The site on YjhB, a NUDIX-family ADP-ribose pyrophosphatase from Haloarchaeobius, posed a mixed chemical problem. Aspartates and glutamates lay among tyrosines and a tryptophan, so a binder had to cover aromatic rings while accommodating carboxylates that are costly to take out of water.

Target sequence: MPPERINAAEVDRRLDRLHERYGEFPVAENREPLTTEQYADWTDDVDAYDYIGGAYCWIRRGETEAPSLSESMPDEAAADGDRVLLIMGRGVSHWGVPGGGIEDGETAEAAAEREVGEEVSIDCSVSDVLFVERVVGTHEETGSEVHLCYTFFEADYVDGEVAIQSGELNGACWFRELPADLHPAIEDRAHEWP

Starting nanobody: QVKLQESGGGLVQPGESLTLSCAVSVRAFDRVSLGWYRQAPGKQREMVASISSDDTINYLDSVKGRFTVSRDNTKNTVKLQMNSLKPEDTAIYYCNAQLKLPRNTHNYWGQGTQVTVSS

In silico complex, binder last:
């Protein structure tokens, strides 16, 4: 029997939609060998949870949207430029962007905006695609595949004050100067910051 | 869809016991880690007890020896036995299922069940 290509068509449809809406953006393909047990887990994730991947936001907040400074602060502090919202999840030691898994057939935009609201109590609006990572889990014995799609967006702050969901995050903060310990996936965008 | 439904909350006197139960609607129940969290008015949600997919158990220090978490992989349930209840245990108790997925961890929450320990 030919190897299966689980989720491949759905990932293609999702990428086609993103290209139609946002134009061209980088798509990185990462192929990961899976043991039989890992492959079974991934196929169960697709079957049981409709898992297709995740969506994340590089959220920019402009200087005019920052909280007012105290009267004693110099005017130069108010003109700091843009900030980006980063989070640190429980059990990790690096900063990343907020987001999470796509659920219930939602669009990647809806998932990213929902996850940001849930994790840090911030309303944001997706404005562009930074890049997509297509992950292809390959069963090392059969060559069958499970395809997943991880979309990273540029987004704008709309409203809200950071309040973390303590069961899931250790911290969240707006950064003008980026911290040293960044998740590798956001390194290219970080090098272009601001 | 993953759904969690808590039951067993209520109003009790100090020193009494309650058993919370959570029905978890998932296909691969043995892959999820389960937990009980609570949130009192004006406080942050805190972990009370957890039982991982490999049966590792953790408790909040203030409930050790009084609370016991268990899971039943054939009935897709997680339970919290709460003994020697104190007024400080008053809170909304939430069932949580945590699923580690490729590149993500999904947390699923129930609606919560009120536990009130009167003075």

All structures were modelled, and all effects on binding were computed from those models rather than measured. Residues are numbered sequentially along each chain, not by an antibody convention.

The starting nanobody laid CDR1 against the target's helical stretch around Asp45 and Tyr49, while CDR3 reached across the target's Tyr51 and Tyr150. Each mutant was made from the incumbent, the best design so far, and compared with it. Replacements were carried forward only when a mutant became the incumbent.

The first mutant changed proline 102 to leucine in CDR3. The proline sat against the target's Trp42, Tyr51 and Leu148, with backbone hydrogen bonds to Tyr51 and Tyr150. The mutant scored below the starting design. It could not be placed reliably on the target, so a poor fit of the branched side chain was only a conjecture.

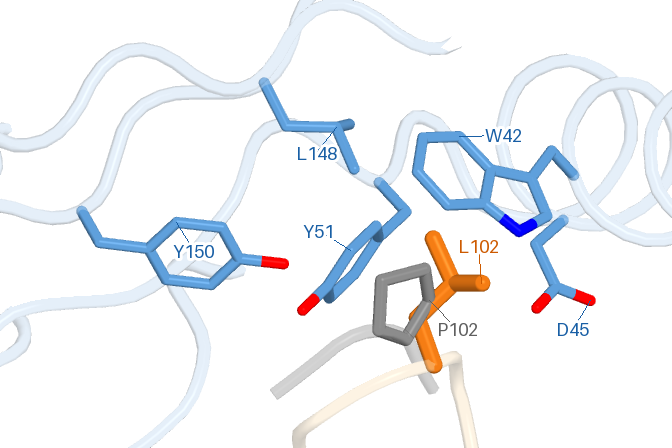
Proline 102 to leucine beside target Trp42, Tyr51 and Tyr150, with the old side chain gray, the new one orange and target residues blue. Here and below, any dashes link polar atoms that lie close in one sampled model; the text counts only contacts that most of the models share.

Changing proline 102 to serine put a small polar group in place of the ring that touched the target's Trp42, Tyr51 and Leu148. The calculation strongly disfavored it. No dependable model of the complex emerged, but serine plausibly offered too little hydrocarbon for these neighbors.

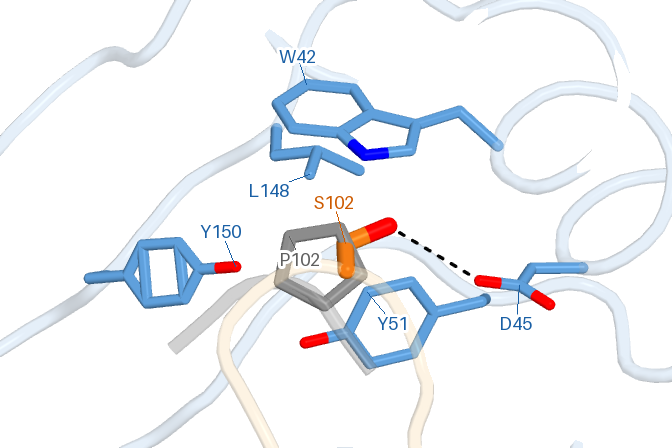
Proline 102 to serine, with target Trp42, Tyr51, Leu148 and Tyr150.

In CDR1, alanine 28 to isoleucine enlarged a residue that only grazed the target's Tyr49. This mutant scored about level with the incumbent and was not kept. Isoleucine met the target's Asp44, Ala48 and Tyr49, and its backbone hydrogen-bonded to Tyr49. Losses elsewhere, including the binder's contacts with target Ser166 and Glu168, may have offset that gain.

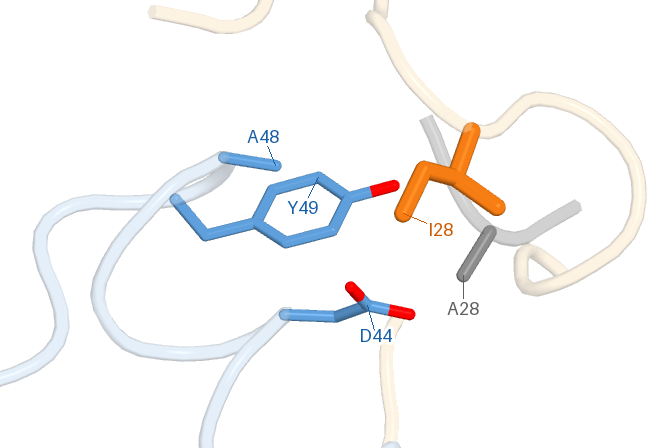
Alanine 28 to isoleucine, with target Asp44, Ala48 and Tyr49.

Proline 102 to lysine brought a long, charged side chain to the position beside the target's Trp42, Tyr51 and Leu148. The calculation showed no real preference, and proline stayed. Lysine still touched all three, suggesting that its unbranched methylene chain could stand in for the ring. The backbone hydrogen bonds at this position disappeared, as did the salt bridge from binder Arg103 to target Glu32. In possible compensation, binder Arg27 paired with target Asp47, and the backbone of binder Leu101 bonded to target Tyr51.

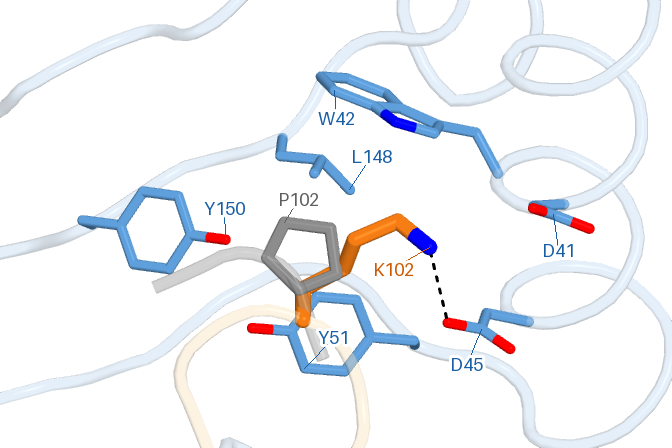
Proline 102 to lysine, with target Trp42, Tyr51 and Leu148.

A double mutant combined alanine 28 to leucine in CDR1 with leucine 101 to methionine in CDR3. The alanine had scarcely reached the target's Tyr49, and the original leucine lay on its Asp45 and Tyr51. The pair scored far above the starting design and became the incumbent. Leu28 covered target Asp44, Ala48 and Tyr49, while Met101 kept its predecessor's partners and added Tyr49. Binder Arg27 also engaged that tyrosine, although binder Val26 left it. Fuller enclosure of the ring was a likely explanation, but neither replacement could be credited alone.

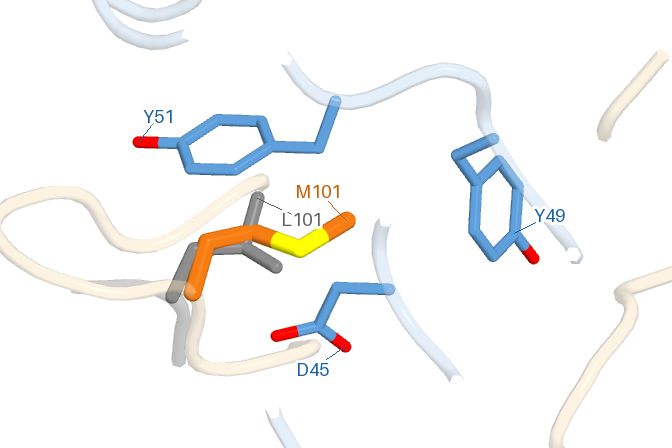
Leucine 101 to methionine, with target Asp45, Tyr49 and Tyr51.

Leucine 28 to proline then altered the residue resting on the target's Asp44, Ala48 and Tyr49. The result was a poorer predicted binder. Proline only brushed Tyr49, and the neighboring binder Arg27 lost its hold on target Ala48 and its packing against Tyr49. Proline's short reach and constrained backbone probably both loosened this part of CDR1.

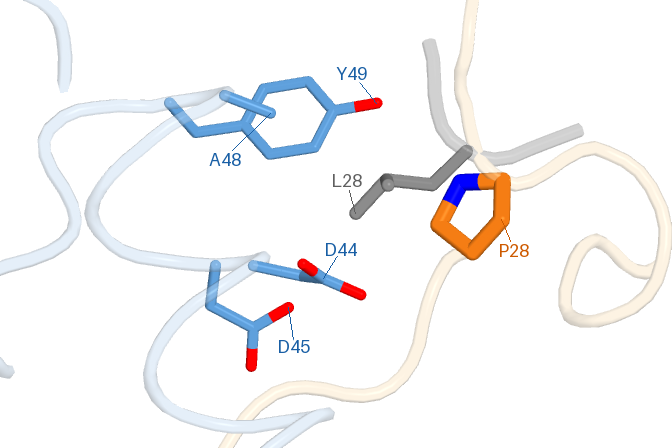
Leucine 28 to proline, with target Asp44, Ala48 and Tyr49.

Arginine 31 to isoleucine replaced a CDR1 residue that formed a salt bridge with the target's Asp45, lay against Asp41 and hydrogen-bonded to that residue's backbone. The mutant scored far below the incumbent. Isoleucine found no lasting partner, and the nanobody sat differently on the target, suggesting that the arginine had helped to set its orientation.

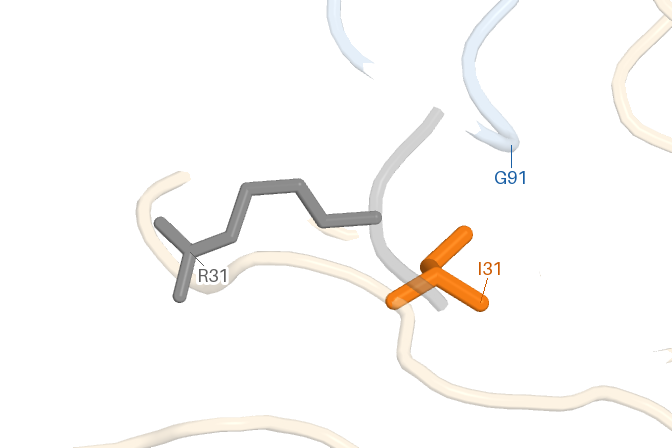
Arginine 31 to isoleucine, with the old binder superimposed on the new pose and target Gly91 drawn.

Methionine 101 to valine put a shorter, branched side chain where CDR3 touched the target's Asp45, Tyr49 and Tyr51. It was disfavored by the calculation. Valine retained Asp45 and Tyr51 but missed Tyr49, and binder Arg27 lost its contacts with that tyrosine too. Leucine had also missed it from this position, so methionine's reach seemed to matter more than hydrophobicity alone.

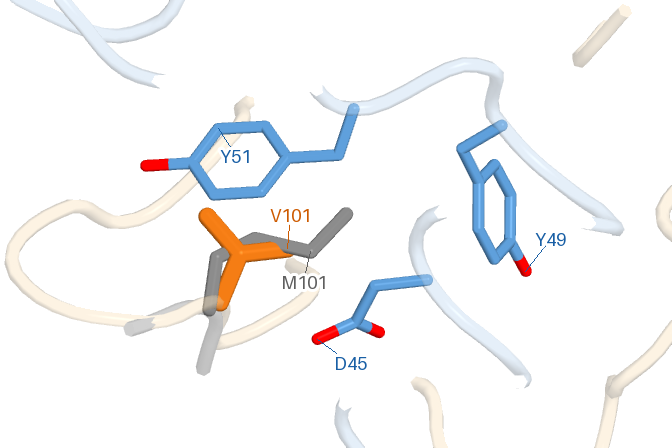
Methionine 101 to valine, with target Asp45, Tyr49 and Tyr51.

Tyrosine 108 to phenylalanine removed a hydroxyl from a CDR3 residue that had no consistent contact with the target. This was a better predicted binder and became the incumbent. Phe108 settled against the target's Tyr49, and binder Asn104 gained a hydrogen bond to the backbone of target Gly101. Without a hydroxyl to keep solvated, the ring may have joined the nonpolar cluster around Tyr49 more easily.

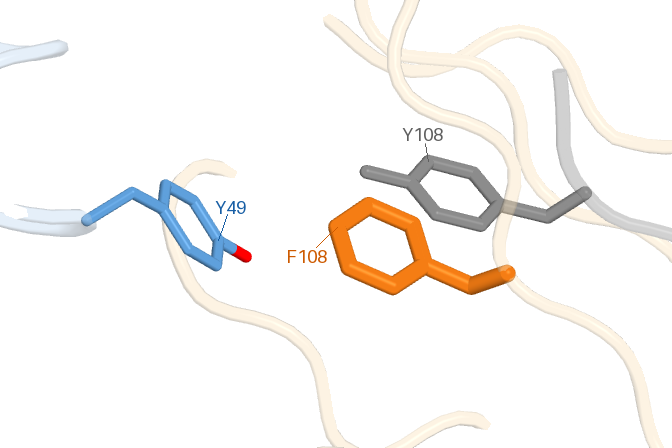
Tyrosine 108 to phenylalanine, with target Tyr49.

Arginine 103 to lysine exchanged one positive CDR3 side chain for another. The arginine formed salt bridges with the target's Glu32 and Glu133 and leaned on Tyr150. The replacement was strongly disfavored by the calculation. Lysine kept Glu32 and Tyr150 but lost Glu133. The broad guanidinium group apparently spanned the carboxylates in a way that a compact ammonium group could not.

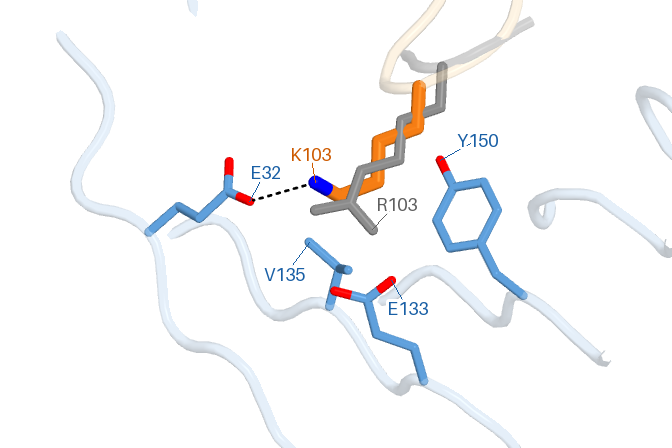
Arginine 103 to lysine, with target Glu32, Glu133 and Tyr150.

Arginine 31 to tyrosine offered an aromatic ring and a hydroxyl in place of the charge that met the target's Asp41 and Asp45. The mutant was a far poorer predicted binder. Its placement was too uncertain to interpret, although the result suggested that bulk and a hydrogen-bond donor were no substitute for arginine beside these acids.

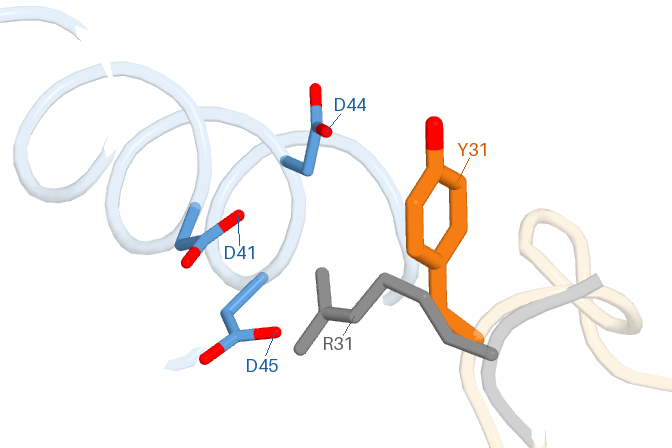
Arginine 31 to tyrosine, with target Asp41, Asp44 and Asp45.

Histidine 106 to arginine changed a CDR3 residue that, in the incumbent, rested against the target's Glu103. The mutant scored above the incumbent and took its place. Arg106 preserved that contact and formed salt bridges with target Glu103 and Asp104, while framework Val2 of the binder returned to target Tyr49. A longer, reliably charged side chain probably suited this acidic loop better than a mostly neutral histidine.

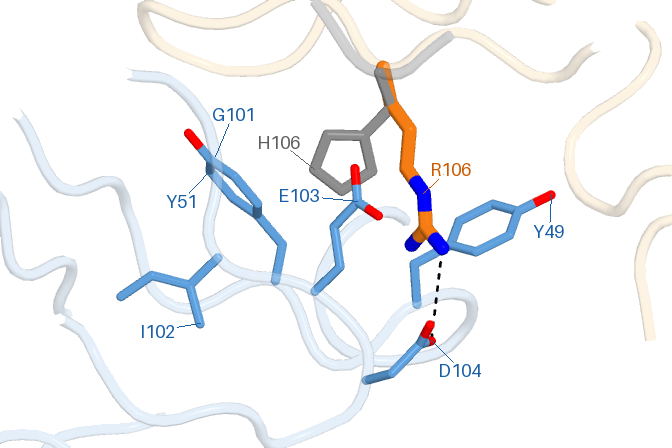
Histidine 106 to arginine, with target Gly101, Glu103 and Asp104.

Leucine 28 to glycine came together with methionine 101 to leucine. Both old residues touched the target's Tyr49, with Leu28 also on target Asp44 and Ala48, and Met101 on target Asp45 and Tyr51. The calculation disfavored the pair. Glycine made no sustained contact, and Leu101 held only Asp45 and Tyr51. Binder Arg27 gained a salt bridge to target Asp44 but stopped packing against Tyr49, and binder Arg106 lost its bridge to target Asp104. Uncovering Tyr49 was a plausible cause, though the cost could not be divided between the replacements.

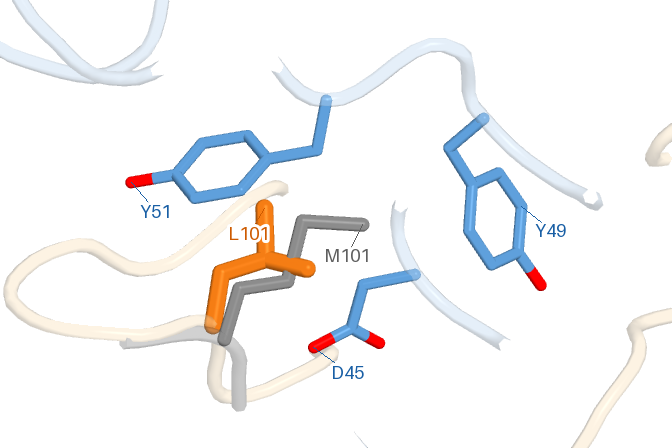
Methionine 101 to leucine, with target Asp45, Tyr49 and Tyr51.

Arginine 31 to alanine shortened a side chain that by then formed salt bridges with both Asp41 and Asp45 of the target. This mutant scored below the incumbent. Alanine had no persistent partner, and binder Val2 slipped off target Tyr49. The missing charge pairing was the likely cost, but the contacts did not explain why the penalty was milder than with isoleucine or tyrosine in earlier incumbents.

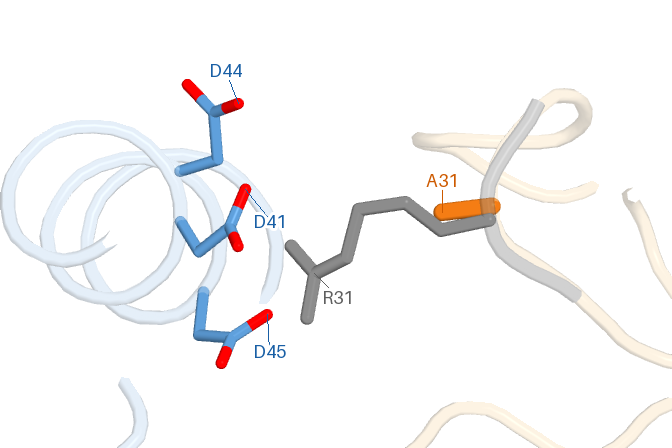
Arginine 31 to alanine, with target Asp41, Asp44 and Asp45.

Another mutant joined arginine 31 to asparagine with asparagine 104 to lysine. The arginine paired with the target's Asp41 and Asp45. The CDR3 asparagine lay against target Gly100 and Gly101 and hydrogen-bonded to Tyr51, Tyr56 and the Gly101 backbone. The combination was a far poorer predicted binder, and no trustworthy arrangement of the complex was found. Both polar networks may have been disrupted, but since other replacements of Arg31 had been costly on their own, the effect of Lys104 remained unknown.

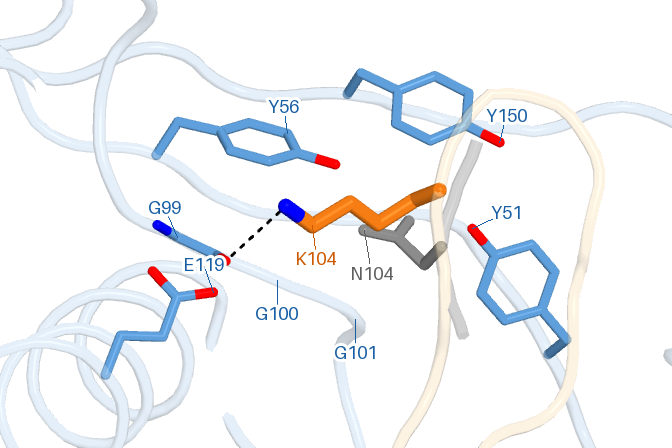
Asparagine 104 to lysine, with target Tyr51, Tyr56, Gly100 and Gly101.

The best design overall carried alanine 28 to leucine, leucine 101 to methionine, histidine 106 to arginine and tyrosine 108 to phenylalanine. It was a far better predicted binder than the starting nanobody, and its interface was modelled with confidence.

Final sequence: QVKLQESGGGLVQPGESLTLSCAVSVRLFDRVSLGWYRQAPGKQREMVASISSDDTINYLDSVKGRFTVSRDNTKNTVKLQMNSLKPEDTAIYYCNAQLKMPRNTRNFWGQGTQVTVSS

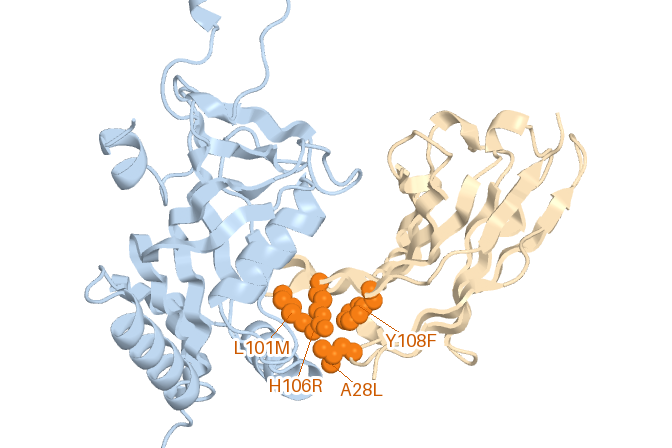
The final complex, with the target pale blue, the binder pale orange and the side chains that differ from the start as orange spheres.

Taken together, the predictions favored nonpolar cover for the target's Tyr49 and arginines facing its clustered acids. Binder Leu28, Met101 and Phe108 surrounded that tyrosine along with Val2, Arg27 and Leu99. Leu28 and Met101 were favored as a pair, and shortening either was disfavored, whereas isoleucine at 28 alone brought no gain. Among the charged positions, binder Arg31 served target Asp41 and Asp45, Arg103 served target Glu32 and Glu133, and Arg106 served target Glu103 and Asp104.

At binder position 102, the calculation favored keeping proline against the target's Trp42, Tyr51 and Leu148, with lysine the only alternative tried that matched it. Binder Asn104 supplied hydrogen bonds nearby, though it was never varied alone. The changes to avoid, on these predictions, were a neutral residue at 31, lysine at 103, leucine or serine at 102, and side chains at 28 or 101 that fell short of the target's Tyr49.